Client: The target is a putative bacterial inner membrane protein: MTTPCFRYQWDAAKALANRRKHGVSFDVAVGVFRDPLALTIADPAHSETEERWITLGVVPETGLLVVVHTWAEWSENEIDVRMISARRASRREQRDYEGGDL

The starting antibody Fv is: VH: QVQLVQSGAEVKKPGASVKVSCKASGYTPILSMTHWVRQAPGQGLEWMGRIKVYHNYPKYAPRLQDRVTMTRDTSTSTVYMELSSLRSEDTAVYYCARSDSEGKEYWGQGTTVTVSS VL: DVVMTQSPLSLPVTLGQPASISCKSSQSLLLLGRSNLLNWFQQRPGQSPRRLIYEASKRASGVPDRFSGSGSGTDFTLKISRVEAEDVGVYYCMQGYGAPNTFGQGTRLEIK

The predicted pose of the binder on its target:
Amino acid sequence: MTTPCFRYQWDAAKALANRRKHGVSFDVAVGVFRDPLALTIADPAHSETEERWITLGVVPETGLLVVVHTWAEWSENEIDVRMISARRASRREQRDYEGGDL
Amino acid sequence: QVQLVQSGAEVKKPGASVKVSCKASGYTPILSMTHWVRQAPGQGLEWMGRIKVYHNYPKYAPRLQDRVTMTRDTSTSTVYMELSSLRSEDTAVYYCARSDSEGKEYWGQGTTVTVSS
Amino acid sequence: DVVMTQSPLSLPVTLGQPASISCKSSQSLLLLGRSNLLNWFQQRPGQSPRRLIYEASKRASGVPDRFSGSGSGTDFTLKISRVEAEDVGVYYCMQGYGAPNTFGQGTRLEIK
Repeated sequence: MTTPCFRYQWDAAKALANRRKHGVSFDVAVGVFRDPLALTIADPAHSETEERWITLGVVPETGLLVVVHTWAEWSENEIDVRMISARRASRREQRDYEGGDL
Repeated sequence: QVQLVQSGAEVKKPGASVKVSCKASGYTPILSMTHWVRQAPGQGLEWMGRIKVYHNYPKYAPRLQDRVTMTRDTSTSTVYMELSSLRSEDTAVYYCARSDSEGKEYWGQGTTVTVSS
Repeated sequence: DVVMTQSPLSLPVTLGQPASISCKSSQSLLLLGRSNLLNWFQQRPGQSPRRLIYEASKRASGVPDRFSGSGSGTDFTLKISRVEAEDVGVYYCMQGYGAPNTFGQGTRLEIK
């Protein structure tokens, strides 16, 4: 069984701004993609020029995060992810994670 | 472009098990899920469960969770649904459906399972 | 379980006229304050179901623009602006918010 190769990328200035604004580093936030219970939806408000996604997932040492990102699968095992923003989930979003079933 | 091809019709006796296959043509995205839905004769649709294929993570309808198992074989791009302890009310057409991360959805042709004495 | 209630259950329509189907859920289907996880399916006689609408209002690929979905939270509507002969079949709403996913009872659309 072939292990997928994830490549995470981001704009360094946006990562710094995100850490200042939300207190979340993108290095930590990529952990949401390891949560098998994560919820992922398309982000239609921002999909006019590129497909953006929202992933709601748990990172063990950090908690429940909301991550806006891209997702491109080049082959069966090669995935490119560009991180756009990451923040801690609100109480309402925690209820969505606990009550939703995707 | 993507097609889901299911295994053929089955006739079973009460108490037996049935295992229905669902083979996908083409690439299976990491974010895809395969759902299983059944339809008894003259009735509406009933969701049985789904499997997050890449994660190999099934979730079942509570009414069926003691009798249903969903598995995958990545080498053949095939998902399986096995229903045990069959009863006459399990007579139905069984469908697989795949939803992809891009909002696309594909349905298999259906597999008729008949449970009779 | 989330209960999905469709109305009407039987819908005779004159060819070329509009049709409207209502679907109500027992709980809000709004995820993350932005996506209503409500789907509409069409099942033509003798065929597998086909998704028409996802996220309450987004038309699936290949679905004619005479089909539209609207609504939010608990109240949803599927509209067909001009019914054609090929539209005969049963229409189901389905919520994808919680397990078990649940379908409405179905609305049988027929040409009168």

Consultant: Every structure and effect described here comes from computational prediction, not from measurement.

Client: Numbering each chain sequentially, what happens with VH H55→Y and VL Y97→H?

Consultant: The calculation rates this variant about level with the start, so neither edit is kept. In CDR-H2, VH Y55 trades the histidine's contact with target P36 for a hydrogen bond to the backbone of target F33. In CDR-L3, VL H97 loses the tyrosine's hydrogen bond to target D96 but keeps its backbone bond to target D101. The edits could each be neutral, or they could cancel.

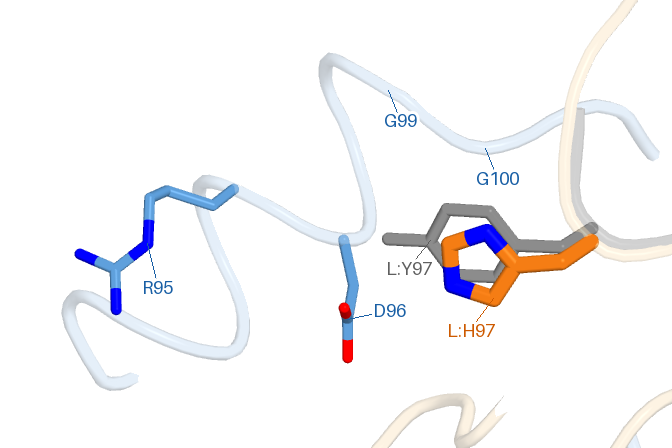
VL Y97→H, with the old side chain in gray, the new one in orange, and target R95, D96, G99 and G100 in blue. Only one of the repeated predictions is pictured each time, with dashes for its possible hydrogen bonds; the text counts only contacts that most of the models share.

Client: What about VL L31→W, in CDR-L1?

Consultant: It is expected to be a weaker binder than the start. The leucine rests against target D96 and L102, whereas the tryptophan variant cannot be placed reliably. The large ring may simply not fit there.

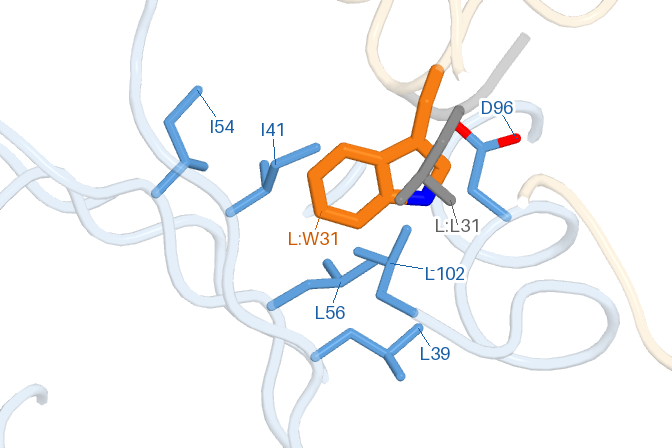
VL L31→W among target L39, I41, D96 and L102.

Client: And VH Y54→F together with VL N101→H?

Consultant: The calculation strongly favors this pair, which becomes the best design so far. VH F54, in CDR-H2, lies against target P4 as the tyrosine does. In CDR-L3, VL N101 only grazes target D101, while histidine presses against it and forms a hydrogen bond, although VH K59 loses its contact there. The histidine's longer reach is a plausible cause, but this variant alone cannot separate the edits.

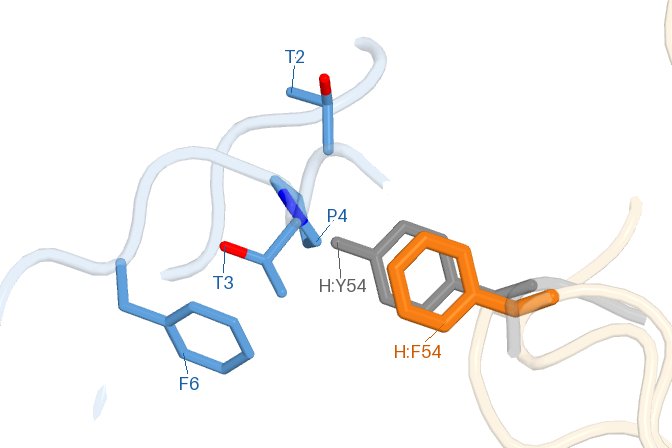
VH Y54→F beside target T2, T3, P4 and F6.

Client: How do VL L31→I and VL L32→D fare on that design?

Consultant: They are strongly disfavored, and no dependable binding arrangement emerges. Between them, the two leucines cover target I41, E93, D96 and L102, and the backbone of VL L32 hydrogen-bonds to target D96. Aspartate would bring negative charge next to acidic side chains, so repulsion is a reasonable guess, though isoleucine's different branching may also contribute.

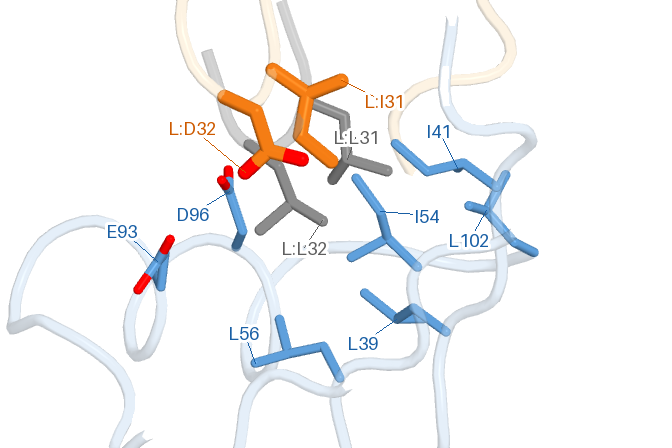
VL L31→I and VL L32→D, overlaid on the earlier design's pose, near target I41, E93, D96 and L102.

Client: Suppose VH H55→Y is paired with VH E102→Y.

Consultant: That variant is expected to be a stronger binder, and both edits carry forward. VH Y55 bonds to the backbone of target F33, this time staying in contact with target P36. In CDR-H3, VH E102 sits near the like charge of target E51; tyrosine removes that pairing and leans on target W53. Exchanging repulsion for aromatic contact probably helps, but neither edit is tested alone.

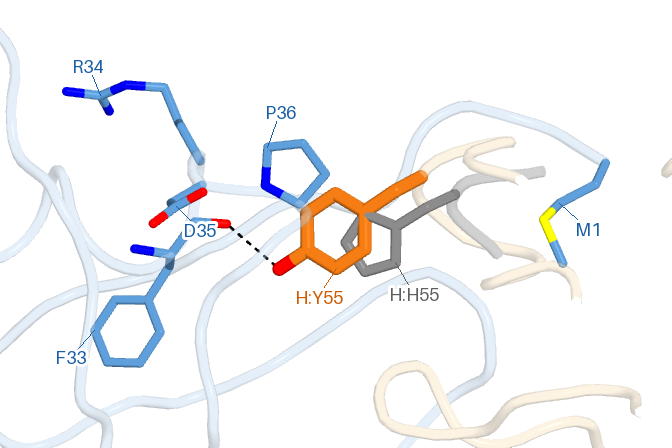
VH H55→Y near target F33, R34, D35 and P36.

Client: What does the reversal VH F54→Y do?

Consultant: Predicted binding hardly changes, and VH F54 stays. Either ring meets target P4, so the hydroxyl seems unimportant. This points to VL N101→H as the likely source of the earlier large gain.

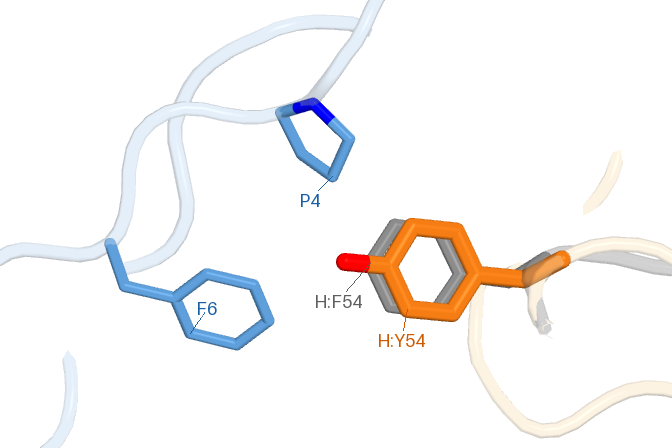
VH F54→Y next to target P4 and F6.

Client: And VH F54→Y combined with VH M33→T?

Consultant: Again the calculation has no clear preference, so the best design so far stands. In CDR-H1, VH M33 lies against target L102, which the shorter threonine scarcely reaches. Meanwhile VH Y54 touches target F6 as well as P4, and VH I30 picks up target P4. The methionine contact may be dispensable, or those additions may offset its loss.

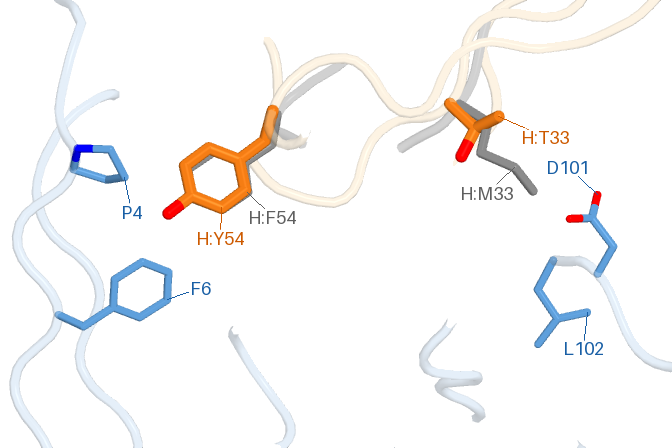
VH F54→Y and VH M33→T with target P4, F6, D101 and L102.

Client: What about VH S101→T, in CDR-H3?

Consultant: It is expected to bind about equally well and is not adopted. Serine and threonine both sit against target W53, and the extra methyl group finds no new partner.

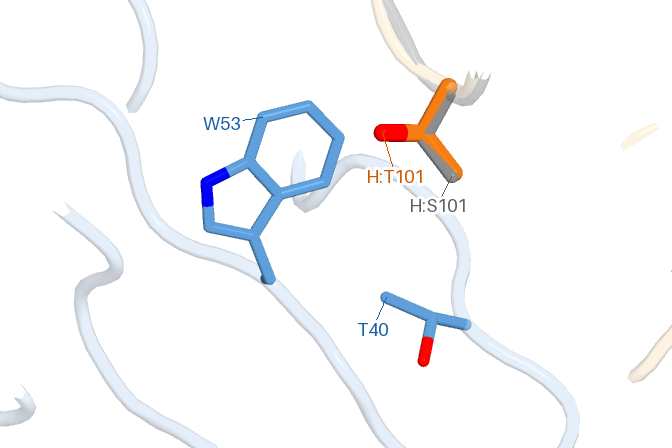
VH S101→T beside target T40 and W53.

Client: How about VH K52→M with VL G33→D?

Consultant: A much weaker binder is expected. From CDR-H2, VH K52 hydrogen-bonds to the target backbone at P36, A38 and L102, which methionine's side chain cannot do. In CDR-L1, VL G33 only brushes target R92, but replacing a glycine can strain a loop. The variant has no trustworthy modelled pose, so blaming the lost lysine remains an inference.

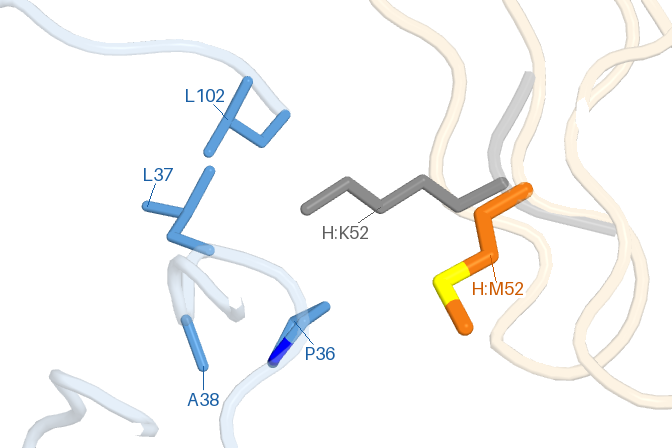
VH K52→M, overlaid on the earlier design's pose, with target P36, L37, A38 and L102.

Client: What comes of VH L31→T plus VL L37→Y?

Consultant: The calculation heavily disfavors them. VH L31, in CDR-H1, nestles against target T40 and W71, while threonine holds no consistent contact. In CDR-L1, VL Y37 keeps the leucine's contact with target L102 and adds I41. Despite some gains elsewhere, VL H101 lets go of target D101, and VH K52 loses its bond to target L102. Either lost hydrophobic contact or crowding of the target's C-terminal tail could be responsible.

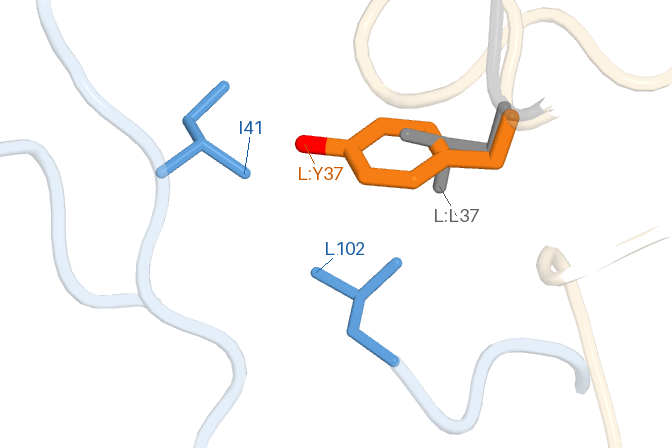
VL L37→Y near target I41 and L102.

Client: And VH Y102→F with VL Y97→R?

Consultant: This variant is expected to be a far weaker binder. VH F102 retains target W53 and adds A42. VL R97 forms a salt bridge with target D96, but gives up the tyrosine's contacts with target G99 and G100 and its backbone bond to target D101. VL H101 also loses its hydrogen bond, though other bonds to the tail appear. A rearranged grip on the tail seems the likelier cause, without clearing the VH edit.

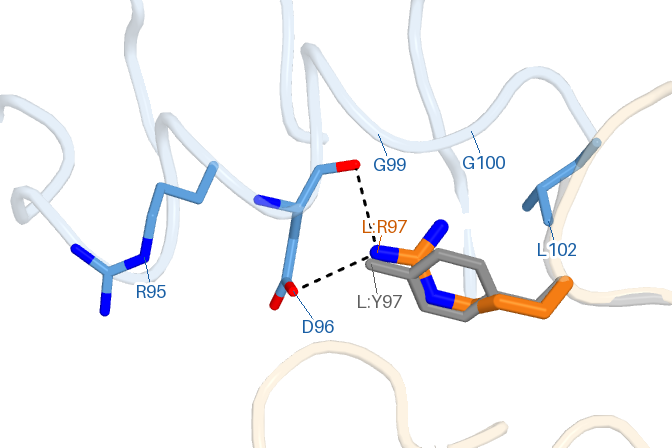
VL Y97→R among target R95, D96, G99, G100 and L102.

Client: What does VH K59→Y, in CDR-H2, do alone?

Consultant: It is disfavored by a wide margin. In the best design so far, this lysine forms a salt bridge with target D101, which tyrosine hardly reaches. Other contacts slip too, including VH K52 with target L102 and VH Y57 with target P36. Positive charge appears valuable beside this aspartate.

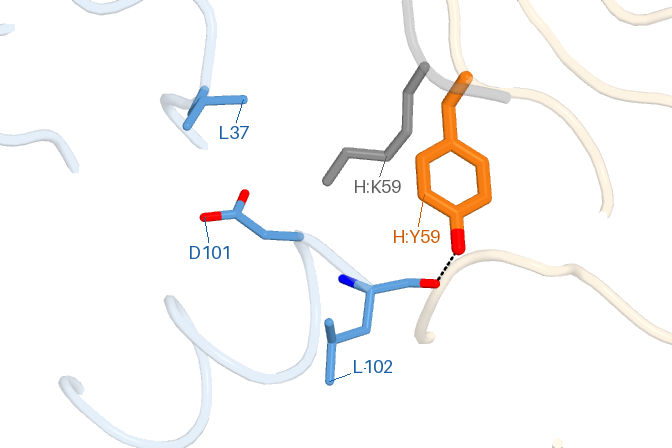
VH K59→Y beside target L37, D101 and L102.

Client: How do VH P29→N and VH R50→Y fare together?

Consultant: Predicted binding is much weaker. In CDR-H1, VH N29 gains a hydrogen bond to target E73, which proline only skims, but neighboring VH I30 loses its hold on that glutamate. In CDR-H2, VH Y50 forfeits the arginine's salt bridge with target D101 and merely grazes L102. The lost charge echoes the previous variant, although removing proline may also unsettle its loop.

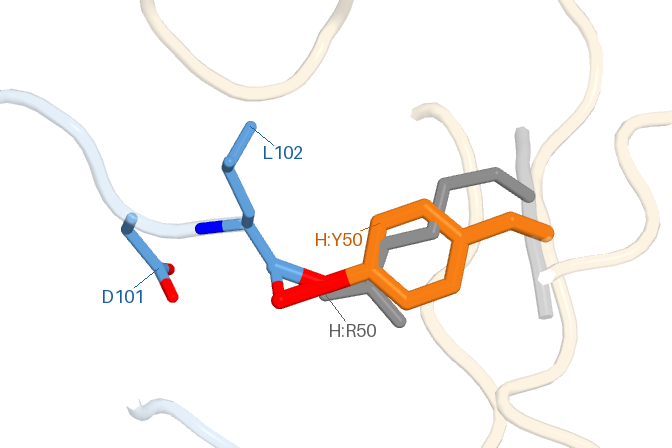
VH R50→Y near target D101 and L102.

Client: What about VL Y97→T by itself?

Consultant: The calculation strongly disfavors it. Threonine keeps the backbone bond to target D101 but loses the hydrogen bond to target D96 and the contacts with G99 and G100. VH K52 and VL H101 also lose bonds to the tail. Since the earlier histidine variant lacks the bond to target D96 yet holds level, a flat ring may be what matters, though that variant carries a second edit.

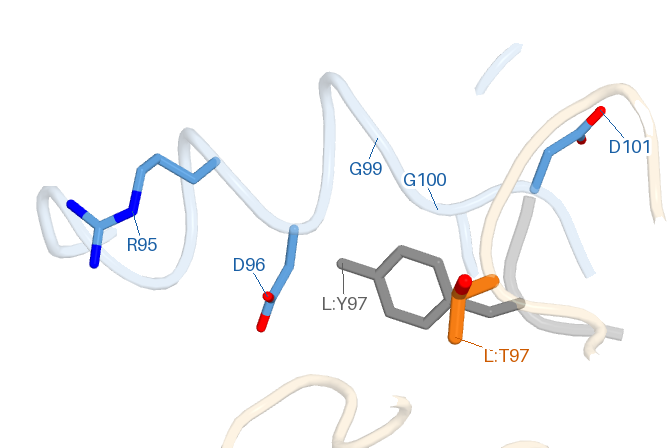
VL Y97→T with target D96, G99, G100 and D101.

Client: And VH S101→I?

Consultant: This one is expected to be a stronger binder and becomes the best design so far. Isoleucine keeps the serine's contact with target W53 and extends to T40. Elsewhere, VH Y102 gains a hydrogen bond to target E73, and VH I30 meets target P4. A larger hydrophobic side chain seems to fill space that serine and threonine both leave open.

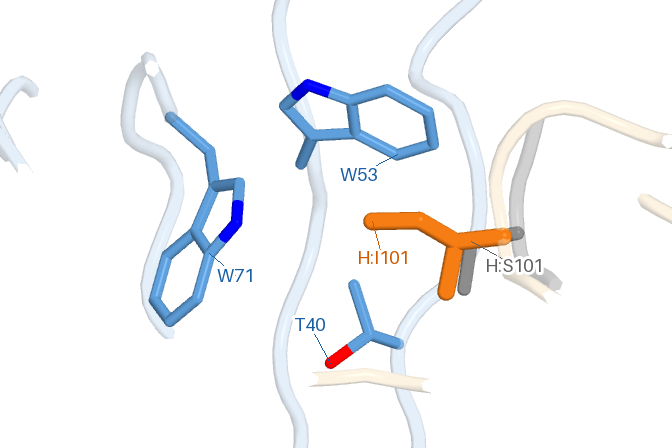
VH S101→I among target T40, W53 and W71.

Client: What happens with VL L31→Y?

Consultant: A much weaker binder is expected. Tyrosine keeps the leucine's contacts with target D96 and L102 and adds L39 and I41, while VH K52 loses its bond to target L102 and VH Y55 slips off target R34. These contacts do not readily explain so large a drop. Taken with the tryptophan result, it suggests that aromatic bulk fits poorly here.

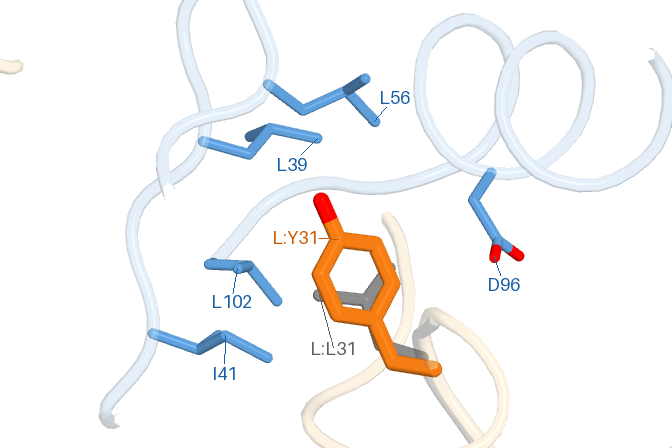
VL L31→Y near target L39, I41, L56, D96 and L102.

Client: How about VH M33→I with VL Y97→R?

Consultant: The pair is disfavored by the calculation. VH I33 all but loses the methionine's contact with target L102. VL R97 engages target D96 through a salt bridge and a bond to its backbone, and keeps the backbone link to target D101. However, the ring's contact with target G99 goes, as does the bond from VH K52 to target L102. Arginine again looks a poor substitute, though it never appears alone.

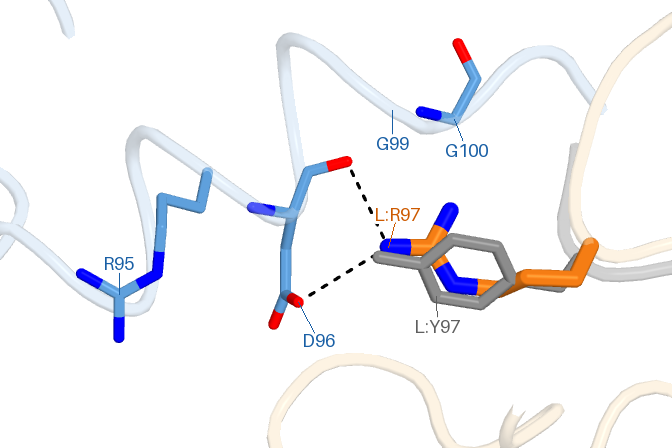
VL Y97→R beside target R95, D96, G99 and G100.

Client: And VH Y57→L, in CDR-H2?

Consultant: It is neither favored nor disfavored, so the tyrosine stays. Leucine keeps the contact with target P36 but not L37. VH Y55 loses target R34, while VH Y102 gains a hydrogen bond to target W71. The ring at VH 57 appears replaceable.

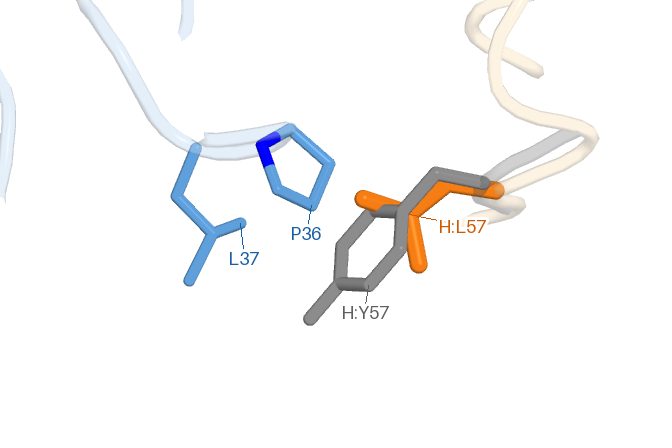
VH Y57→L next to target P36 and L37.

Client: Which design ranks highest overall?

Consultant: The one carrying VH Y54→F, H55→Y, S101→I and E102→Y, together with VL N101→H. Its modelled interface is confident, and it is expected to be a much stronger binder than the start.

Its sequence is: VH: QVQLVQSGAEVKKPGASVKVSCKASGYTPILSMTHWVRQAPGQGLEWMGRIKVFYNYPKYAPRLQDRVTMTRDTSTSTVYMELSSLRSEDTAVYYCARSDIYGKEYWGQGTTVTVSS VL: DVVMTQSPLSLPVTLGQPASISCKSSQSLLLLGRSNLLNWFQQRPGQSPRRLIYEASKRASGVPDRFSGSGSGTDFTLKISRVEAEDVGVYYCMQGYGAPHTFGQGTRLEIK

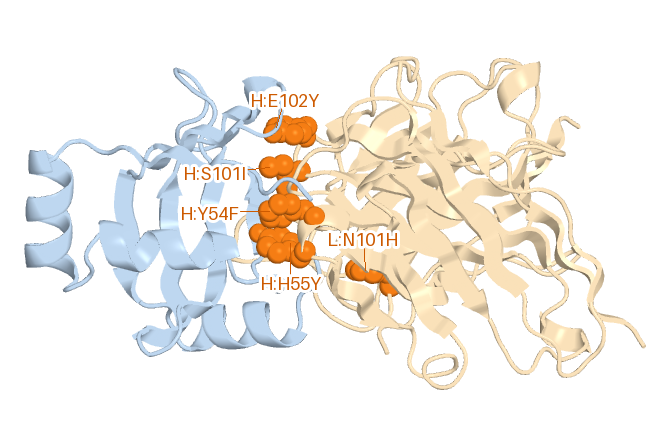
The whole final complex, with the target in pale blue, the binder in pale orange, and side chains that differ from the start as orange spheres.

Client: So what does this target want from a binder?

Consultant: Above all, the predictions favor a polar grip on its C-terminal tail. Positive VH R50 and VH K59 and hydrogen-bonding VL H101 surround target D101. VH K52 links the backbone of target L102 to that of P36 and A38, and its bond to L102 is missing in many disfavored variants. At VL 97, a ring lying along target G99 seems preferable to threonine or arginine.

They also favor hydrophobic cover for target T40, W53 and W71: isoleucine at VH 101 and, judging from paired edits, leucine at VH 31 and tyrosine at VH 102. Leucines suit VL 31 and VL 32, beside target D96. There is more freedom at VH 54, which accepts phenylalanine or tyrosine, and at VH 57, which accepts tyrosine or leucine.

The calculation argues against aromatic bulk at VL 31 and against removing the basic residues of CDR-H2. Less certainly, it disfavors acidic side chains near target E51, E93 or D96. Added contacts tend not to be favored when they come at the expense of the grip on the tail.